Engineer: The target is an SRPBCC domain-containing protein from Bacteroidota: MKKTLGLLTSALLVFSSCNNKTDKQQNQQEKMRTLKIVRSFDVEPEKVFGAFTNPDDMIVWWTPDTKFDIDLRVGGQYSITRKEGETTYVMSGKYLEVEQPRKLKYTCAMLDFSPIIDTLSVEIQPDGKGGSRLTFIQEGEGINEELKQLPEGTISEREKGWNLGFDLMAQSWKKMEN

The starting minibinder is: MSKRERRRILKALAKIYDRKEVEKELKKVERKIKRVKKRGDDVFSAQAEFYLKSAYNDLKTILEFME

In silico complex, binder last:
Amino acid sequence: MKKTLGLLTSALLVFSSCNNKTDKQQNQQEKMRTLKIVRSFDVEPEKVFGAFTNPDDMIVWWTPDTKFDIDLRVGGQYSITRKEGETTYVMSGKYLEVEQPRKLKYTCAMLDFSPIIDTLSVEIQPDGKGGSRLTFIQEGEGINEELKQLPEGTISEREKGWNLGFDLMAQSWKKMEN
Amino acid sequence: MSKRERRRILKALAKIYDRKEVEKELKKVERKIKRVKKRGDDVFSAQAEFYLKSAYNDLKTILEFME
């Protein structure tokens, strides 16, 4: 089952790896659309950084029964796995930049379903009041294609999805105050 | 990968894959899309829906090249 879909994905990945460098040199003239989300939180940057990198904190905003494998270093790989019935969902990638607690840059994909790989950037700045400002950016061909199909100013389903997670983060930190 | 390059790869795969196997896989992907949409709103389901729709579109494109 997953093998047949993975076979399609594997074939696309092999061709993409061989051709991607050449295509990028020749085809990256058009302005790429990116997703940018800015959020404020009432906790220090270390807490926000932990929510992206520490499995005990990540579980708060991912679904129950999610498993995390994290190698938090430049070149390290990660996976976020949810098993649902006979289907296994794996989000995975590798870390490109790690500067705790202020900066994280990493790739993301669900390679069992698609060869699309995007890049996520997390920047966390103190707000001067004991809290934090998160700047979250997604860029790459996947998010670019999604955004090109929308009227400008429309909130994408991708942005809505990320903000559901960020709302859960904020909610978890408010529960600790109450 | 560019849209043109992806389409060229899918055309090549259409010469390699069996039509009935691609149609079977398309139905599997379609069921998975329906399942994640029914699950409700969460970060994981939102991400999965995107990647599954990409797979659906690729399989549809392969079938088009087989016609």
């Amino acid at each position: 089952m997953k093998k047949t879909l993975g076979l399609l994905t594997s074939a696309l990945l092999v061709f993409s790896s061989c051709n991607n460098k050449t295509d990028k040199q020749q085809n990256q003239q058009e302005k790429m659309r990116t997703l940018k989300i800015v959020r404020s939180f009432d906790v220090e940057p270390e807490k926000v950084f932990g929510a992206f990198t520490n499995p005990d904190d990540m579980i708060v905003w991912w679904t129950p029964d999610t498993k995390f494998d994290i190698d938090l270093r430049v070149g390290g790989q990660y996976s976020i796995t949810r098993k649902e019935g006979e289907t296994t969902y794996v989000m995975s990638g590798k870390y490109l930049e790690v500067e705790q607690p202020r900066k994280l840059k990493y790739t993301c994909a669900m390679l069992d379903f698609s060869p699309i790989i995007d890049t996520l950037s997390v920047e966390i700045q103190p707000d001067g009041k004991g809290g934090s400002r998160l700047t979250f950016i997604q860029e790459g061909e996947g998010i670019n294609e999604e955004l090109k199909q929308l009227p400008e100013g429309t909130i994408s389903e991708r942005e809505k999805g990320w903000n559901l997670g960020f709302d859960l983060m904020a909610q978890s930190w408010k529960k600790m105050e109450n | 990968m560019s849209k043109r390059e992806r389409r060229r790869i899918l055309k090549a795969l259409a010469k390699i894959y069996d039509r009935k196997e691609v149609e079977k896989e398309l139905k599997k992907v379609e069921r998975k899309i329906k399942r994640v949409k029914k699950r409700g709103d969460d970060v994981f389901s939102a991400q999965a829906e995107f990647y599954l729709k990409s797979a659906y579109n690729d399989l549809k494109t392969i079938l088009e090249f087989m016609e």

Analyst: All structures and binding outcomes here are computed predictions, not measurements.

Engineer: Is Q47N+Y51A in the binder tolerated without loss of affinity?

Analyst: No, predicted affinity falls. In helix 3, N47 trades the target's W162 for M91 and R158, while A51 gives up the tyrosine's packing against target A109, M110, S114 and I116, reaching only F113. Neither mutation can be blamed alone.

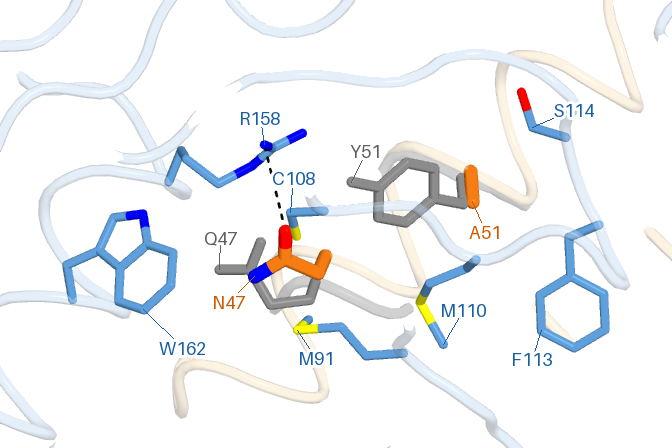
Q47N+Y51A near target M110, F113 and R158, with old side chains gray, new ones orange and target residues blue. These views use one predicted model apiece and draw its polar contacts as dashes; the discussion ignores those that don't recur across predictions.

Engineer: How would you describe the impact of V29S+D58F on binding?

Analyst: Strongly negative, the predictions suggest. S29 in helix 2 loses target L5. F58 in helix 3 meets target A11, L12 and F15, where aspartate made little contact, but the binder shifts and its E5 loses a hydrogen bond to target N19.

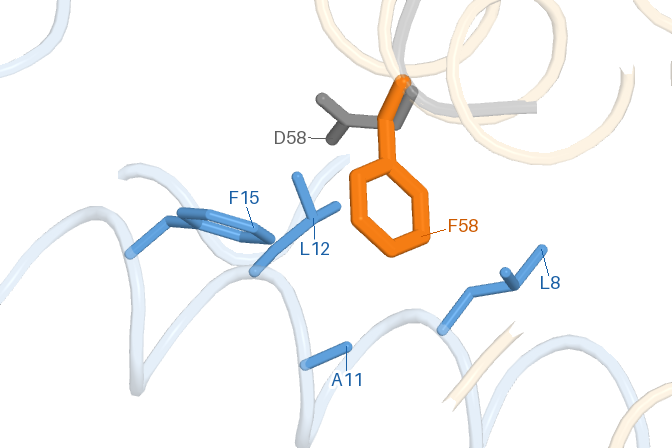
D58F beside target A11, L12 and F15.

Engineer: Should I expect Y51R+D58N to leave binding intact, or change it?

Analyst: Expect a change, much for the worse. R51 loses target I116 but bonds to the C108 backbone and forms a salt bridge with D118; N58 remains peripheral. The binder shifts, and the new bonds may not repay placing a charge among partly nonpolar neighbors.

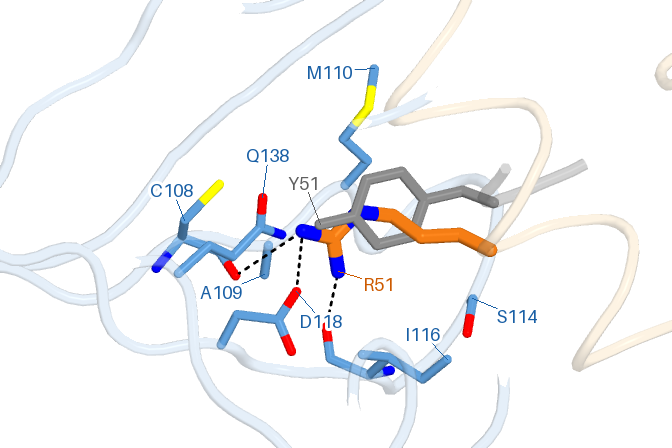
Y51R beside target C108, M110 and D118.

Engineer: If D41I+F44A were adopted, would it be worth keeping?

Analyst: No, predicted binding declines sharply. Loop residue 41 moves from target L164 to K160. In helix 3, F44 fills a pocket including target W62, I80, Y89 and M110, whereas alanine reaches only W62. Emptying that pocket plausibly contributes, and the binder also shifts.

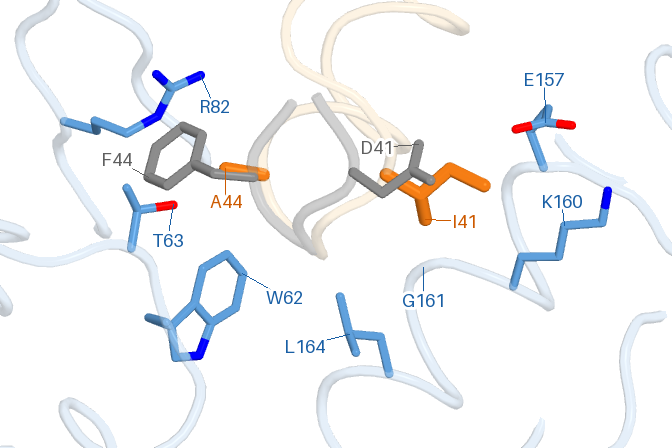
D41I+F44A near target W62, K160 and L164.

Engineer: Is Y51A+A55K tolerated without loss of affinity?

Analyst: Yes, and predicted affinity even improves, making this the incumbent. A51 has a smaller footprint than tyrosine, on target M110 and F113. K55 in helix 3 rests against target F113, which alanine only grazed, perhaps using its long hydrocarbon stem. Since Y51A fares worse alongside Q47N, its partner evidently matters.

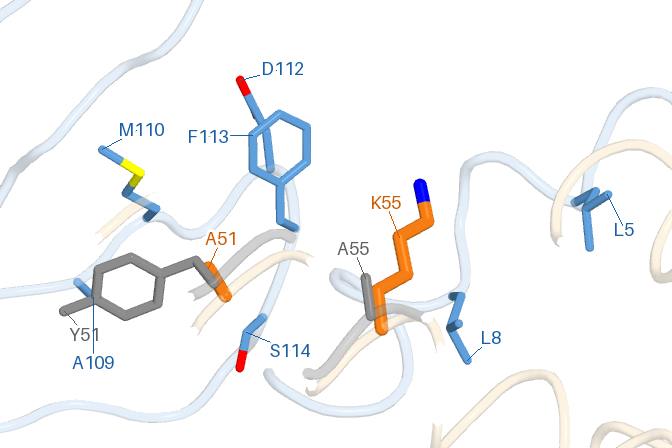
Y51A+A55K near target M110 and F113.

Engineer: What impact does L10S+D42S have on binding?

Analyst: Negligible, by prediction, so the incumbent stays. S10 in helix 1 loses a faint contact with target L8, and loop residue S42 gives up the salt bridge to target R82. That bridge appears dispensable here.

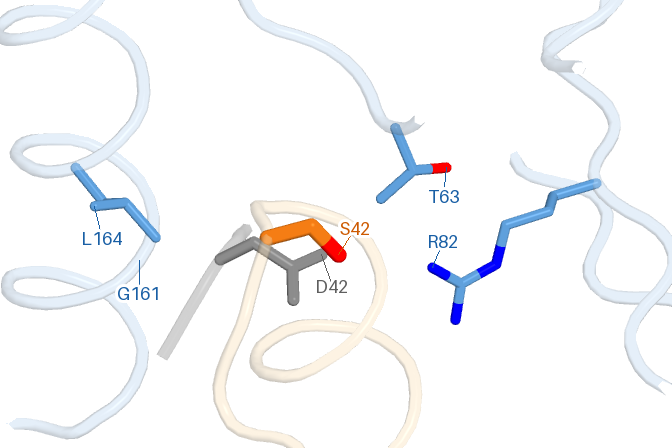
D42S near target T63 and R82.

Engineer: Should I expect I9Y+L10F to preserve binding, or change it?

Analyst: Modelled binding becomes far worse. In helix 1, I9 nestles against target L12 and F15, whereas tyrosine merely brushes L12 and S16. F10 finds no lasting partner. The aromatic rings may fit poorly against this target helix.

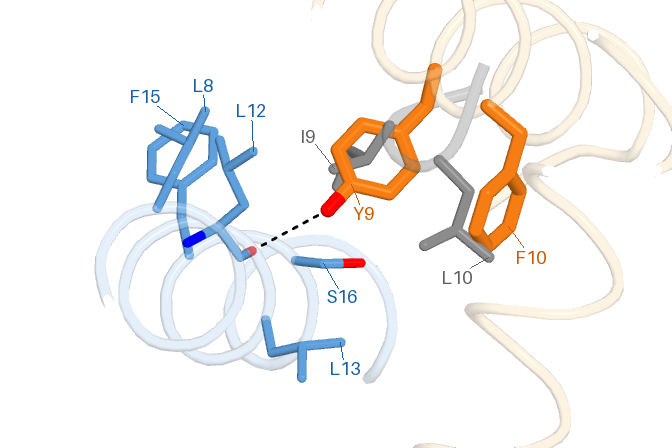
I9Y+L10F near target L8, L12 and F15.

Engineer: Would K3R+E25I be worth keeping for binding purposes?

Analyst: No, computed binding drops steeply. R3 in helix 1 retains the salt bridge to target E145, and residue 25 in helix 2 moves from target L5 to T4. The binder's R6 loses target P115 and I116, but these modest changes hardly explain the drop.

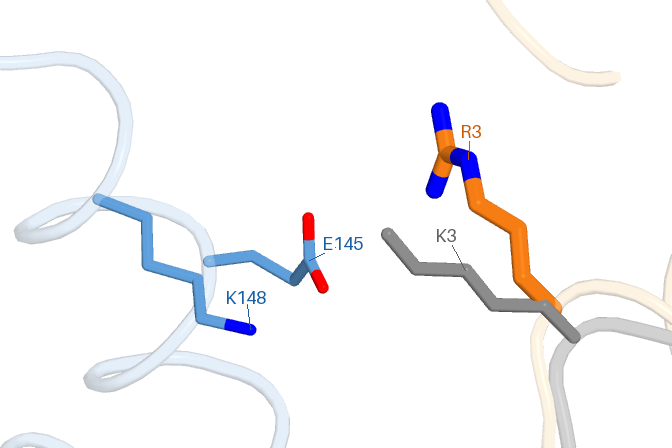
K3R near target E145 and K148.

Engineer: Is V43E+A51T tolerated without loss of affinity?

Analyst: No, the prediction is far worse, and the binder cannot be placed reliably, so its new contacts are unknown. V43 in helix 3 normally lies against target W62, G161 and W162. Burying a carboxylate there could be costly, though A51T may contribute.

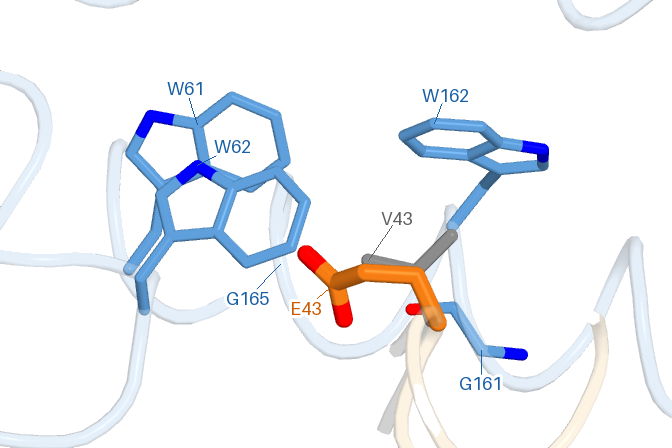
V43E with target W62, G161 and W162.

Engineer: How would you describe the impact of R39K+L52V?

Analyst: Very negative, in the predictions. K39 in helix 2 still touches target E84 but loses arginine's salt bridge to it. V52 in helix 3 keeps contact with target F113. The shorter side chains may hold their partners less well, but their effects are not separated.

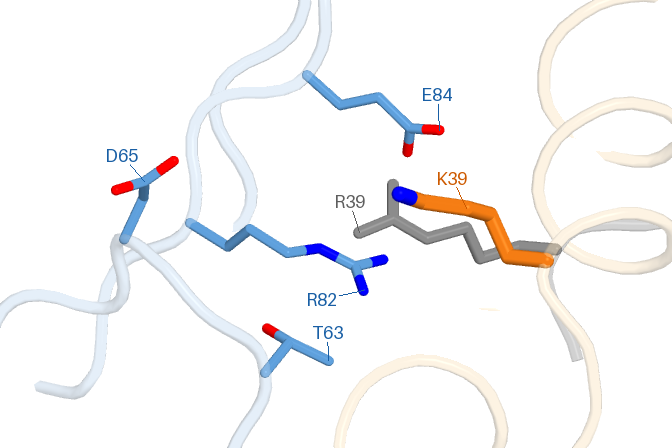
R39K near target D65, R82 and E84.

Engineer: Should I expect A48L+S54D to leave binding intact, or change it?

Analyst: Expect a change for the better; this becomes the incumbent, retaining Y51A+A55K. In helix 3, L48 adds target F113 to alanine's contacts with Y89 and M110. D54 keeps serine's hydrogen bond to target S114 and also packs against it. Fuller hydrophobic packing plausibly helps, though either mutation could be responsible.

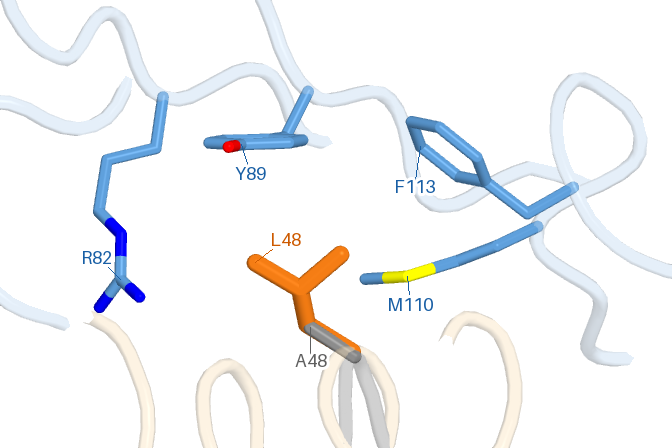
A48L among target Y89, M110 and F113.

Engineer: If V43F+F44E were adopted, would it be worth keeping?

Analyst: No, predicted binding declines greatly. F43 adds target W61 and G165. E44 bonds to target T63 and R82 but abandons I80, Y89, M91 and M110. As with the variant containing F44A, losing the ring from this hydrophobic pocket is a likely cost.

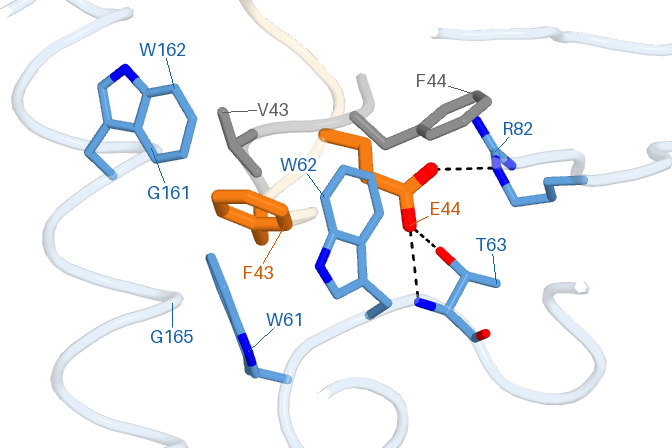
V43F+F44E near target W62, T63, R82 and W162.

Engineer: Can the binder tolerate V36A+L52M without losing affinity?

Analyst: No, modelled affinity is lower. A36 in helix 2 loses a marginal contact with target R82, while M52 meets target F113 as leucine does. The contacts offer no clear explanation.

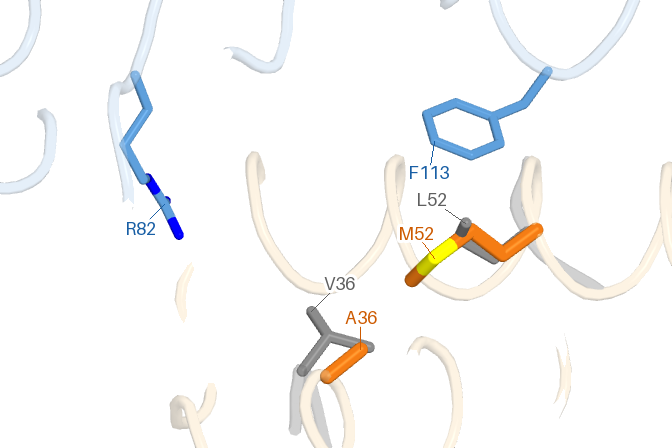
V36A+L52M near target R82 and F113.

Engineer: How would you describe the impact of A46N+K53R?

Analyst: Negligible, as computed, and the incumbent stands. In helix 3, N46 stays against target R158 and replaces packing on E157 with a hydrogen bond to its backbone. That bond may only replace one to water. Neither lysine nor arginine at 53 engages the target steadily.

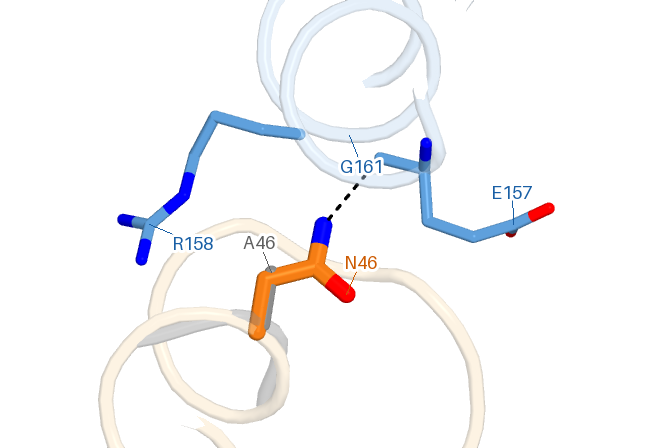
A46N beside target E157 and R158.

Engineer: Should I expect Q47Y+A51I to preserve binding, or change it?

Analyst: Predicted binding changes for the worse. Y47 adds packing with target W162 and exchanges a hydrogen bond to R158 for one to Q138. I51 reaches beyond target M110 to F113 and I116. Despite the added contacts, the pair may be too bulky here.

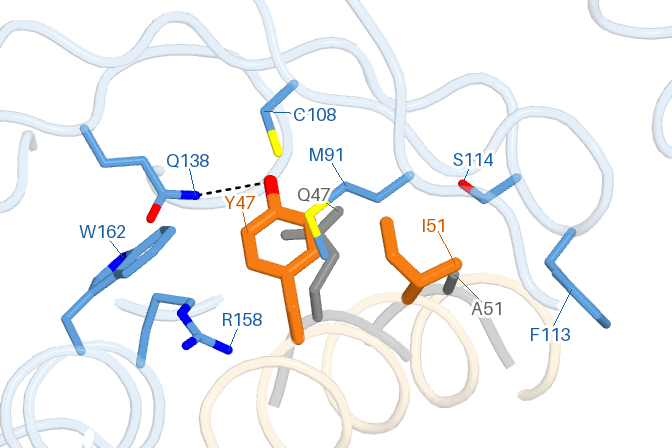
Q47Y+A51I near target F113, Q138, R158 and W162.

Engineer: Would E5H+V43P be worth keeping?

Analyst: Not especially; predicted binding barely changes. H5 in helix 1 adds hydrogen bonds to target N19 and the F15 backbone. P43 keeps valine's contacts and adds target W61 and G165, suggesting that another compact nonpolar residue fits there.

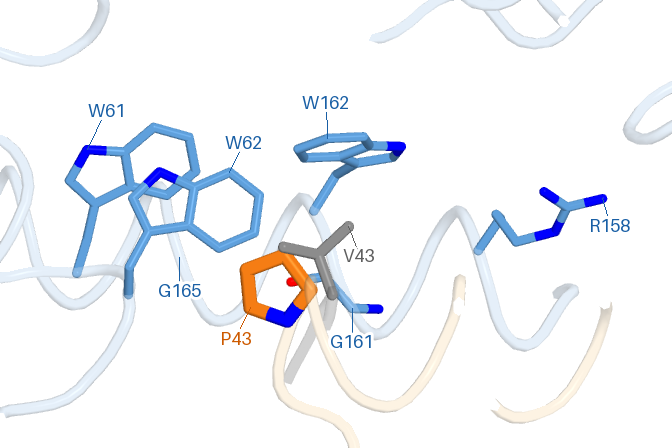
V43P among target W61, W62 and W162.

Engineer: Is E5H+L52M tolerated without loss of affinity?

Analyst: Yes, with predicted affinity about unchanged, so the incumbent remains. H5 touches target N19 as glutamate does, and M52 adds target Y89 to F113. This hints that the loss with V36A+L52M owes more to V36A, although neither variant isolates it.

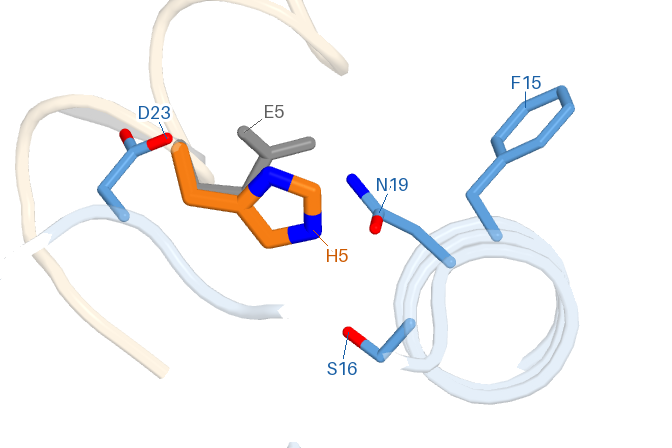
E5H near target F15 and N19.

Engineer: Which design is best overall?

Analyst: The one carrying A48L+Y51A+S54D+A55K, which is predicted to bind far better than the start, with a confidently modelled interface: MSKRERRRILKALAKIYDRKEVEKELKKVERKIKRVKKRGDDVFSAQLEFALKDKYNDLKTILEFME

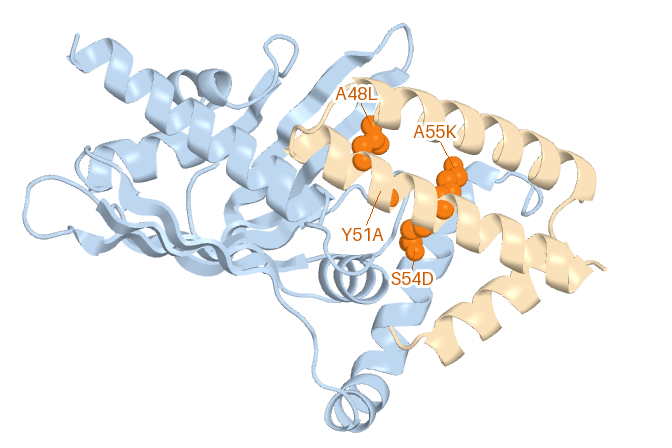
The final complex, with the target pale blue, the binder pale orange and side chains that differ from the start as orange spheres.

Engineer: What does this target want from a binder?

Analyst: The predictions favor a hydrophobic face on binder helix 3: valine or proline at 43 against target W62 and W162, phenylalanine at 44 in the pocket around target I80 and Y89, and leucine at 48 against target M110 and F113. The favored design also has a small A51, with L52 and K55 on target F113; methionine seems acceptable at 52.

Around that core, binder Q47 and D54 hydrogen-bond to target R158 and S114 respectively, binder R39 pairs with target D65 and E84, and the aliphatic binder I9 meets target L12 and F15.

The predictions disfavor variants that remove the ring at 44, put charge at 43, 44 or 51, add aromatics at 9 and 10, or enlarge 47 and 51 together. Because the mutations come in pairs, these preferences are inferences, but they point toward preserving the fit of the core over simply adding contacts.